# Designing an antibody against bacterial ribonuclease P protein

How does a binder grip a surface that mixes long, positively charged side chains with aromatic rings and exposed strand backbone? Each feature calls for different chemistry, and any polar group that is buried needs a partner to replace its water. This site on the protein component of bacterial ribonuclease P poses that problem.

Target sequence: MSVSKRIYTSSFLCFASKNKNPVSEYIISISTKVQKSAVKRNRIKRIIREALRQLLPTLPSPVDCRIFVKKDCSGKKTQDVLKELEVLKTV

Starting antibody Fv: VH: EVQLVESGGGLVQPGGSLRLSCAASGFTFSSYLMHWVRQAPGKGLEWVASIHTKVSSTSYADSVKGRFTISADTSKNTAYLQMNSLRAEDTAVYYCARGPKVVYDEDDPDYWGQGTLVTVSS VL: DIQMTQSPSSLSASVGDRVTITCRASQSIYAEFAWYQQKPGKAPKLLIYSATRLQSGVPSRFSGSRSGTDFTLTISSLQPEDFATYYCQQHFFFDLTFGQGTKVEIK

Computed backbone of the complex, before any changes:
Amino acid sequence: MSVSKRIYTSSFLCFASKNKNPVSEYIISISTKVQKSAVKRNRIKRIIREALRQLLPTLPSPVDCRIFVKKDCSGKKTQDVLKELEVLKTV
Amino acid sequence: EVQLVESGGGLVQPGGSLRLSCAASGFTFSSYLMHWVRQAPGKGLEWVASIHTKVSSTSYADSVKGRFTISADTSKNTAYLQMNSLRAEDTAVYYCARGPKVVYDEDDPDYWGQGTLVTVSS
Amino acid sequence: DIQMTQSPSSLSASVGDRVTITCRASQSIYAEFAWYQQKPGKAPKLLIYSATRLQSGVPSRFSGSRSGTDFTLTISSLQPEDFATYYCQQHFFFDLTFGQGTKVEIK
Repeated sequence: MSVSKRIYTSSFLCFASKNKNPVSEYIISISTKVQKSAVKRNRIKRIIREALRQLLPTLPSPVDCRIFVKKDCSGKKTQDVLKELEVLKTV
Repeated sequence: EVQLVESGGGLVQPGGSLRLSCAASGFTFSSYLMHWVRQAPGKGLEWVASIHTKVSSTSYADSVKGRFTISADTSKNTAYLQMNSLRAEDTAVYYCARGPKVVYDEDDPDYWGQGTLVTVSS
Repeated sequence: DIQMTQSPSSLSASVGDRVTITCRASQSIYAEFAWYQQKPGKAPKLLIYSATRLQSGVPSRFSGSRSGTDFTLTISSLQPEDFATYYCQQHFFFDLTFGQGTKVEIK
């Protein structure tokens, strides 16, 4: 039975647990209720992916995380999202 | 012990304003989400608004968006609901509730206040 | 929005009966789900949190289960004090959604 940690940030709800794989894995979910424009939803995903690409290798062990976008963050920069997701280090 | 005490309810005319308060004690206020939930007479529970108390991120039900504002003052361990442009359908008992910990790993139960009545009537 | 479809809307049962109330979420919400009991004139009281976990002070005749997006509250042997309205609630996002409630009446 894996233990998941639930984390609320200003823009995200994250579910995270340690995994046994050599690398971290993630899934990003965003509803059309958060942002109707597919172009902007894709930008949000790209920003989050880049933040995770920088953050996940710095963790002491690989994690599985599922990130649910709760607020439109299409106007944010990668560094803003990275700072917001640094809480994943507590997993 | 965890306590949530709502106040500020009362009788108000349509179009008026009212500010509800939820004084919290017995826990680290900035570690939790806070909610306002209402119940109209004879009706079910309806979520109104939520706040992430540390970063002030908010969310609202469509029925109140643009009219109500949730806020929190961590120095006073108090959440607020500012209600503007009140309508008869806003008549309800308003509960505040401590939601989940903002970093939650298990076994952290919710708590509810006793509620405060808001009546919107001519 | 996540819709919570609760059934039945009401039921009558005898003391000692096994009672089952169900709630279905319109999408996956994992275990971000609770059951509440409310008696007239009182605030809701948490019974089950994280879909299956019994709140402290709640009698063991109450239990919760989950199968995918289907959630069940079971009262194994109904008691007179269990006359109440029961609500399911999701809290997967900031927004909460409650089921419409199930009124349980004791014969």

All structures and outcomes here come from computer predictions, and none from measurement. Numbering runs sequentially along each chain, with binder residues labelled VH or VL. Each trial is compared with the parent, the best design up to that point.

## Trial 1

Two mutations fall in CDR-H2 of VH: S to L at position 57 and T to W at position 58. The serine rests against target S10 and hydrogen-bonds to its backbone, while the threonine's backbone bonds to target K71.

The variant underperforms in silico, so the parent stays. No reliable pose emerges, but two bulkier side chains may crowd this polar edge.

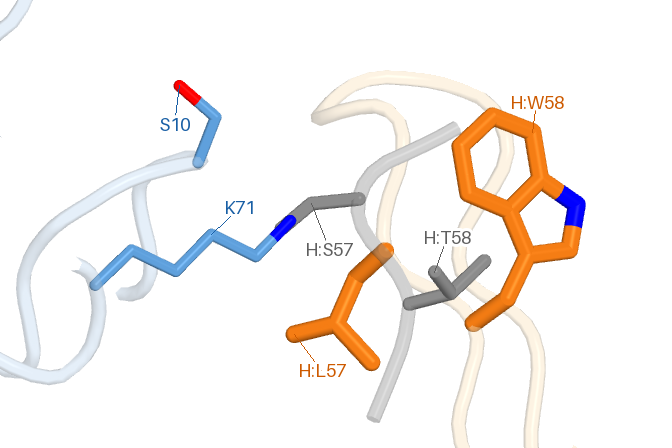
VH S to L at position 57 and T to W at position 58 near target S10 and K71, with old side chains gray, new ones orange and target residues blue. Each close-up shows one of several predicted models, with close polar atoms joined by dashes; the text follows the consensus of the predictions, so the two can differ.

## Trial 2

The same VH neighbors of target S10 and K71 change differently: S to V at position 57 and T to K at position 58.

The predicted loss is large, and the pair is dropped. The pose is uncertain. Valine lacks serine's hydroxyl, and the new lysine could be repelled by target K70 and K71.

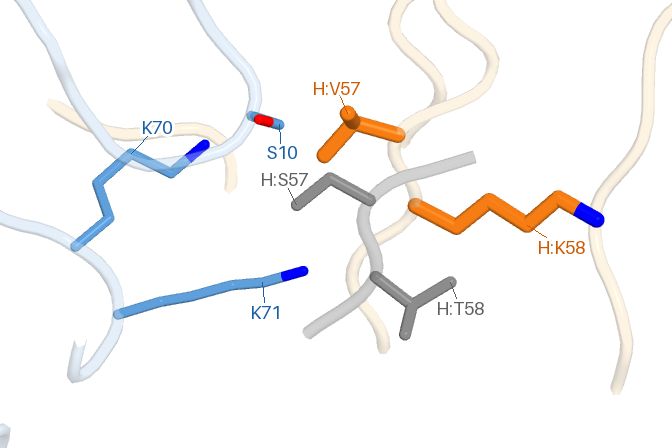
VH S to V at position 57 and T to K at position 58, with target S10, K70 and K71.

## Trial 3

VH takes Y to R at position 104, and VL takes F to S at position 92. The tyrosine lies against target R6 and pairs with its backbone. The phenylalanine nestles among target L13, F15 and F68.

The calculation strongly disfavors the combination, which is discarded. With no trustworthy structure, we can only infer that arginine repels target R6 or that serine leaves the hydrophobic patch uncovered.

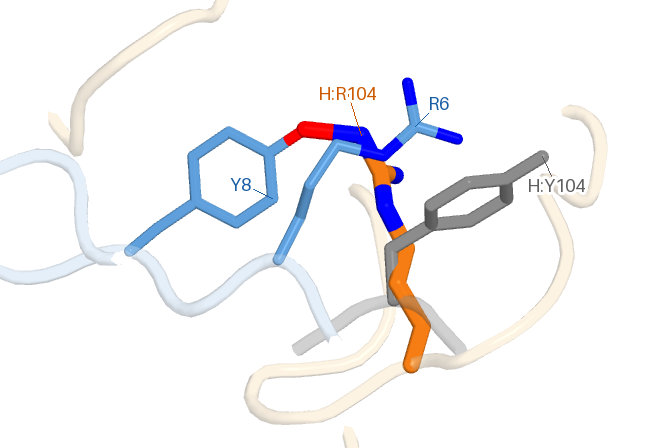
VH Y to R at position 104, with target R6 and Y8.

## Trial 4

Here the mutations are P to S at position 100 of VH and E to A at position 32 of VL. The proline contacts target R6 and Y8. The glutamate touches target F15 and forms a salt bridge with R6.

The modelled interaction gets weaker, and the parent stands. The new contacts are unresolved. Losing proline may loosen CDR-H3, while alanine offers little surface to target R6.

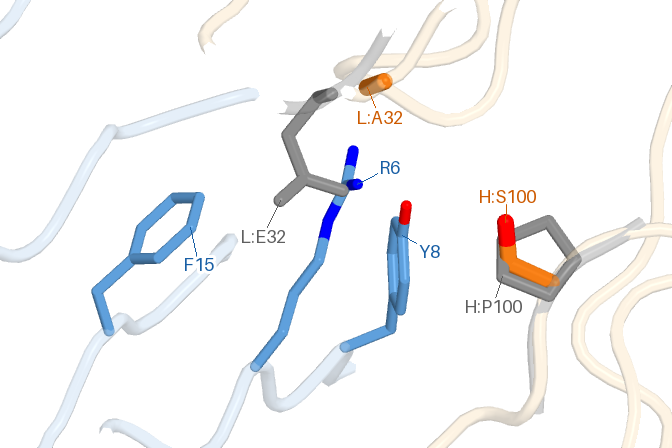
VH P to S at position 100 and VL E to A at position 32, with target R6, Y8 and F15.

## Trial 5

VH receives S to G at position 57, beside target S10, and V to D at position 102, whose backbone hydrogen-bonds to that of target Y8.

The predicted effect is strongly negative, so neither is kept. No convincing pose results. Glycine adds flexibility, and aspartate favors strand geometry less than valine, so either could unsettle the interface.

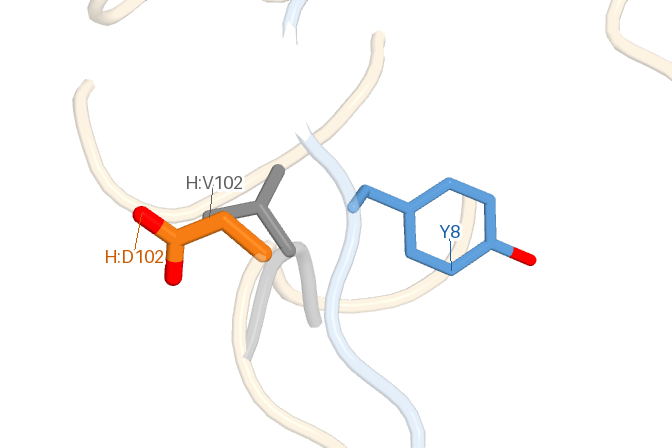
VH V to D at position 102, with target Y8.

## Trial 6

This trial combines D to V at position 105 of VH, which contacts target K5, with F to N at position 94 of VL, which lies against target Y8 and K70.

It underperforms badly in silico and is set aside. Its geometry is unclear. Removing an acid near target K5 may be costly, or asparagine may fit the CDR-L3 loop poorly.

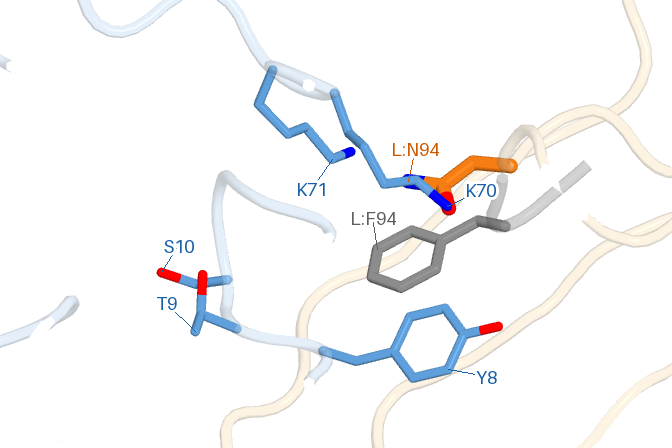
VL F to N at position 94, laid onto the parent's pose, with target Y8, K70 and K71.

## Trial 7

VH gains two larger rings: S to Y at position 59 and Y to W at position 104. The serine only grazes target K71, while the old tyrosine meets both the side chain and backbone of target R6.

The predicted effect is about neutral, and the parent is retained. The new tyrosine leans on target K70 and K71, and tryptophan preserves both contacts with R6. Extra contact evidently need not improve a prediction.

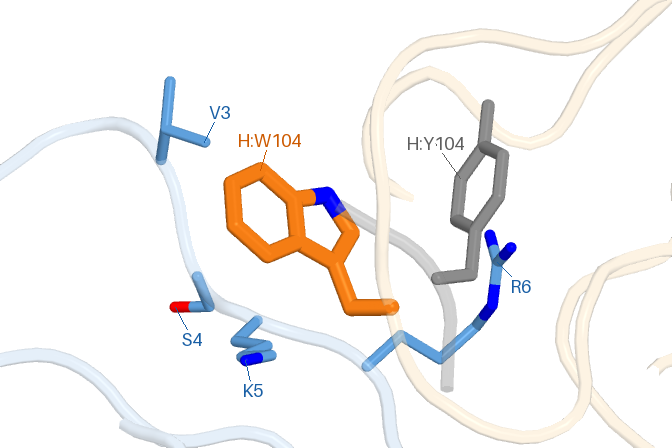
VH Y to W at position 104, with target V3, S4, K5 and R6.

## Trial 8

Both mutations are in VL: Y to A at position 30 and H to M at position 91. The tyrosine hydrogen-bonds to target R66, and the histidine's backbone to target Y8.

A predicted loss follows, leaving the parent in place. The pose is unreliable. Alanine cannot make the tyrosine's bond, and methionine might shift the loop that meets target Y8.

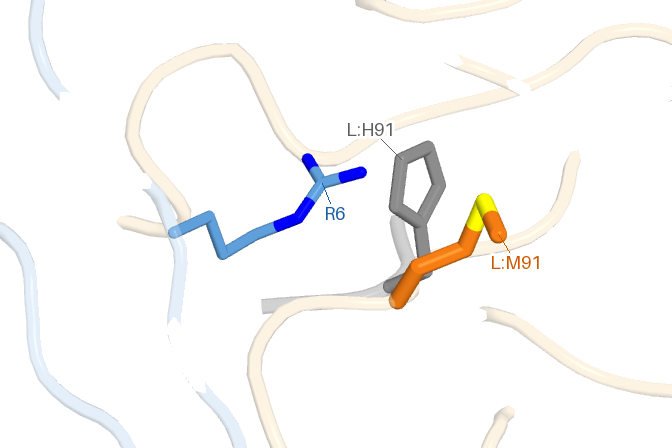
VL H to M at position 91, with target R6.

## Trial 9

Phenylalanine enters twice, through H to F at position 52 of VH and Y to F at position 30 of VL. The histidine touches target Y8 and T9 and bonds to the Y8 backbone. The tyrosine bonds to target R66.

The modelled interaction gets much weaker, and both are rejected. No dependable pose is available, but each mutation removes a hydrogen-bonding group, possibly stranding a polar partner.

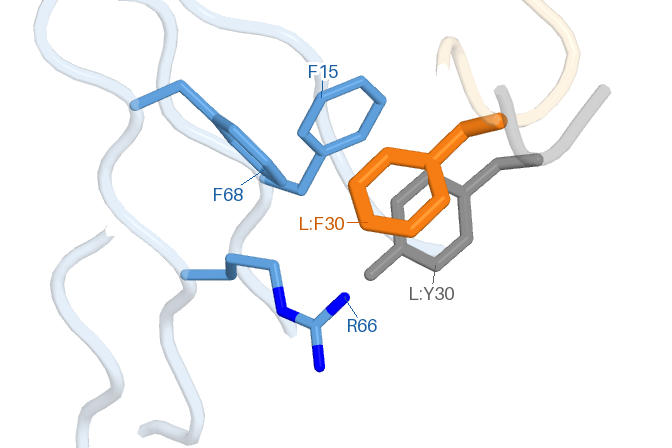
VL Y to F at position 30, with target F15, R66 and F68.

## Trial 10

The mutations are V to H at position 55 of VH, against target S10, and F to Y at position 92 of VL, on target L13, F15 and F68.

This pair is heavily disfavored by the calculation and goes no further. Its placement is uncertain. The added hydroxyl may suit the oily patch poorly, or histidine may crowd target S10.

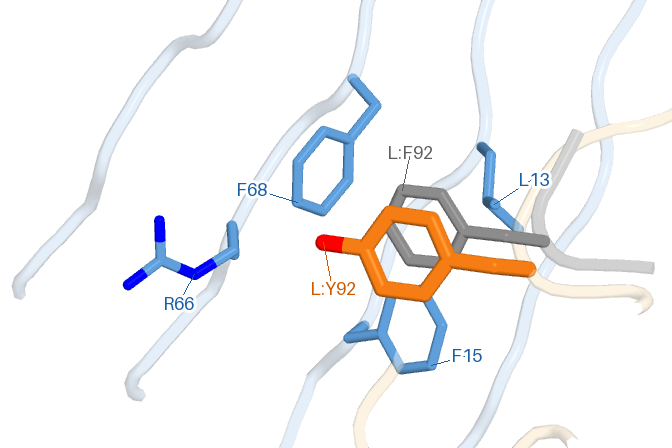
VL F to Y at position 92, laid onto the parent's pose, with target L13, F15, R66 and F68.

## Trial 11

Two side chains shrink: Y to T at position 104 of VH and E to D at position 32 of VL. Both old residues press on target R6. The tyrosine also pairs with its backbone, while the glutamate makes a salt bridge to it and touches target F15.

The variant outperforms the parent in silico and replaces it. Threonine keeps the backbone bond and aspartate the salt bridge, but their packing contacts disappear. So do the contacts of VH P100 with target R6, VH D105 with target K5, and VL D1 with target K33. These losses do not explain the gain, though threonine's preference for strand geometry may help.

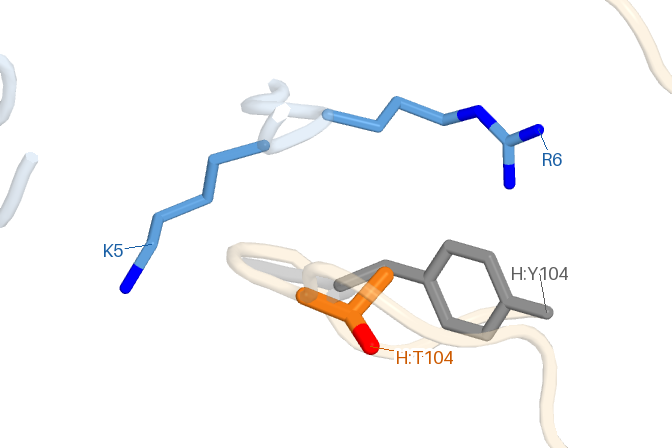
VH Y to T at position 104, with target K5 and R6.

## Trial 12

Next come H to N at position 52 of VH and F to G at position 94 of VL. The histidine contacts target Y8 and T9, bonding to the Y8 backbone. The phenylalanine rests on target K70.

The result is a predicted gain, and this becomes the parent. Both new residues merely brush target Y8. Elsewhere, the VL F92 backbone bonds to target Y8, VL F93 reaches target V69, and VH T104 settles against target R6. VH S57 and T58 lose their hydrogen bonds, and VH D107 loses a salt bridge to target R6. Smaller residues may let CDR-L3 seat differently, but neither mutation can be credited alone.

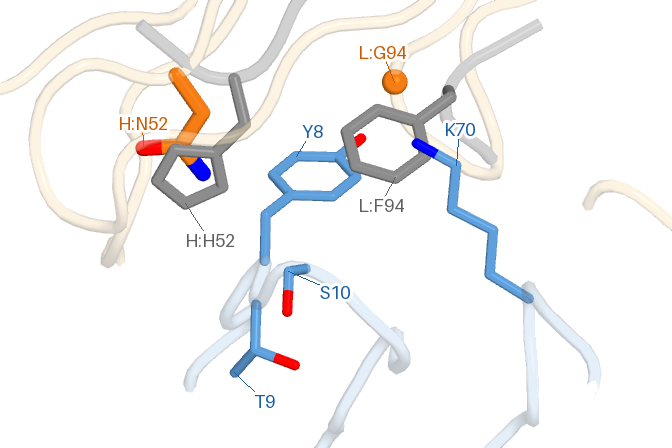
VL F to G at position 94 and VH H to N at position 52, with target Y8, T9, S10 and K70.

## Trial 13

VH takes T to R at position 58, now in marginal contact with target K71. VL takes F to V at position 92, which covers target L13 and F68 and bonds through its backbone to target R6 and Y8.

The predicted effect is sharply negative, so the parent holds. The pose is unresolved. Arginine brings positive charge toward a lysine, and valine is probably too short to cover the patch.

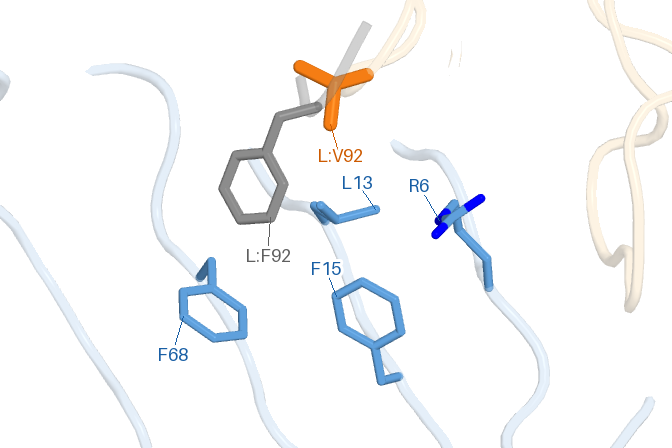
VL F to V at position 92, with target R6, L13, F15 and F68.

## Trial 14

Two acids are replaced: D to T at position 110 of VH, which has no persistent target contact, and D to V at position 32 of VL, which forms a salt bridge with target R6.

The modelled interaction gets stronger, and both mutations are carried forward. Threonine likewise makes no lasting contact. Valine lies against target R6, while VH D107 regains its salt bridge to that arginine. Plausibly, one residue now neutralizes the charge while the other covers the side chain, which alanine in trial 4 may have been too small to do. An indirect contribution from threonine remains possible.

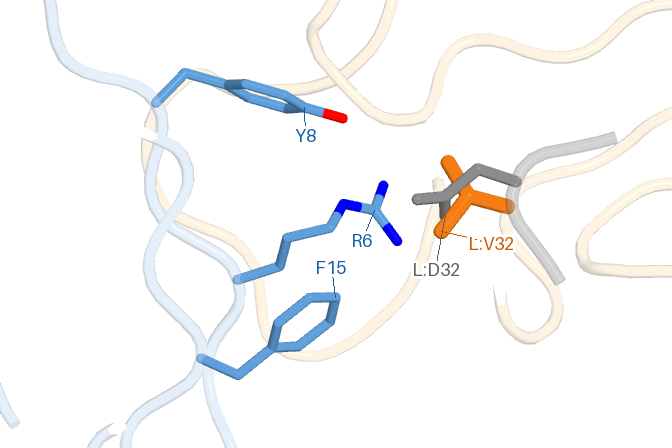
VL D to V at position 32, with target R6, Y8 and F15.

## Trial 15

This variant carries S to V at position 57 of VH, which rests on target S10, and G to S at position 94 of VL, which lightly touches target Y8.

It falls far below the parent in silico and is dropped. No firm pose emerges. Valine may fit poorly beside target S10, or the reseated CDR-L3 may depend on glycine's flexibility.

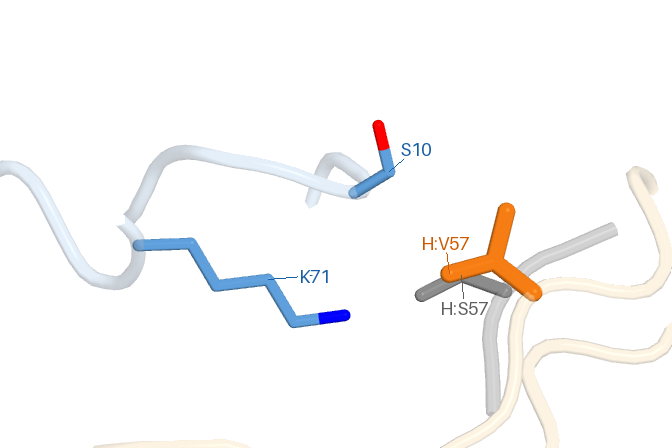
VH S to V at position 57, laid onto the parent's pose, with target S10 and K71.

## What this target wants

The best design comes from trial 14. Relative to the start, it carries VH N52, T104 and T110 with VL V32 and G94. The calculation favors it by a wide margin, although confidence in its interface is only moderate.

Final design: VH: EVQLVESGGGLVQPGGSLRLSCAASGFTFSSYLMHWVRQAPGKGLEWVASINTKVSSTSYADSVKGRFTISADTSKNTAYLQMNSLRAEDTAVYYCARGPKVVTDEDDPTYWGQGTLVTVSS VL: DIQMTQSPSSLSASVGDRVTITCRASQSIYAVFAWYQQKPGKAPKLLIYSATRLQSGVPSRFSGSRSGTDFTLTISSLQPEDFATYYCQQHFFGDLTFGQGTKVEIK

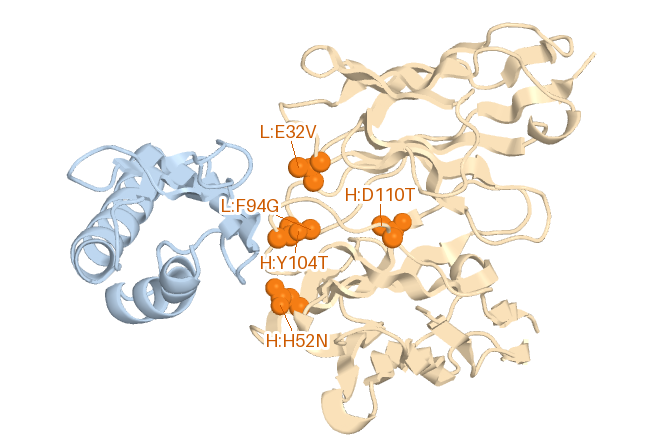
The whole final complex, with the target pale blue, the binder pale orange and side chains that differ from the start as orange spheres.

The predictions favor backbone pairing along the target strand, with VH V102 bonding to target Y8 and VH T104 to target R6. VH N52 and the backbones of VL H91 and F92 add further bonds to target Y8, while VH L33 and P100 pack against it.

They also favor phenylalanines at VL 92 and 93 over the hydrophobic patch of target L13, F15 and F68, with VL Y30 alongside. Acids meet the surrounding charges: VH D105 pairs with target K5, VH D107 with target R6, and VL D95 with target K70. With target R6 paired, nonpolar valine suits VL 32.

Compact residues fare best at VH 52, 57 and 58 and at VL 94, namely asparagine, serine, threonine and glycine. The predictions argue against replacing VL F92 or VH S57, and against placing positive charges near target R6 or K71. Because every mutation is tested with a partner, these preferences for individual positions remain inferences.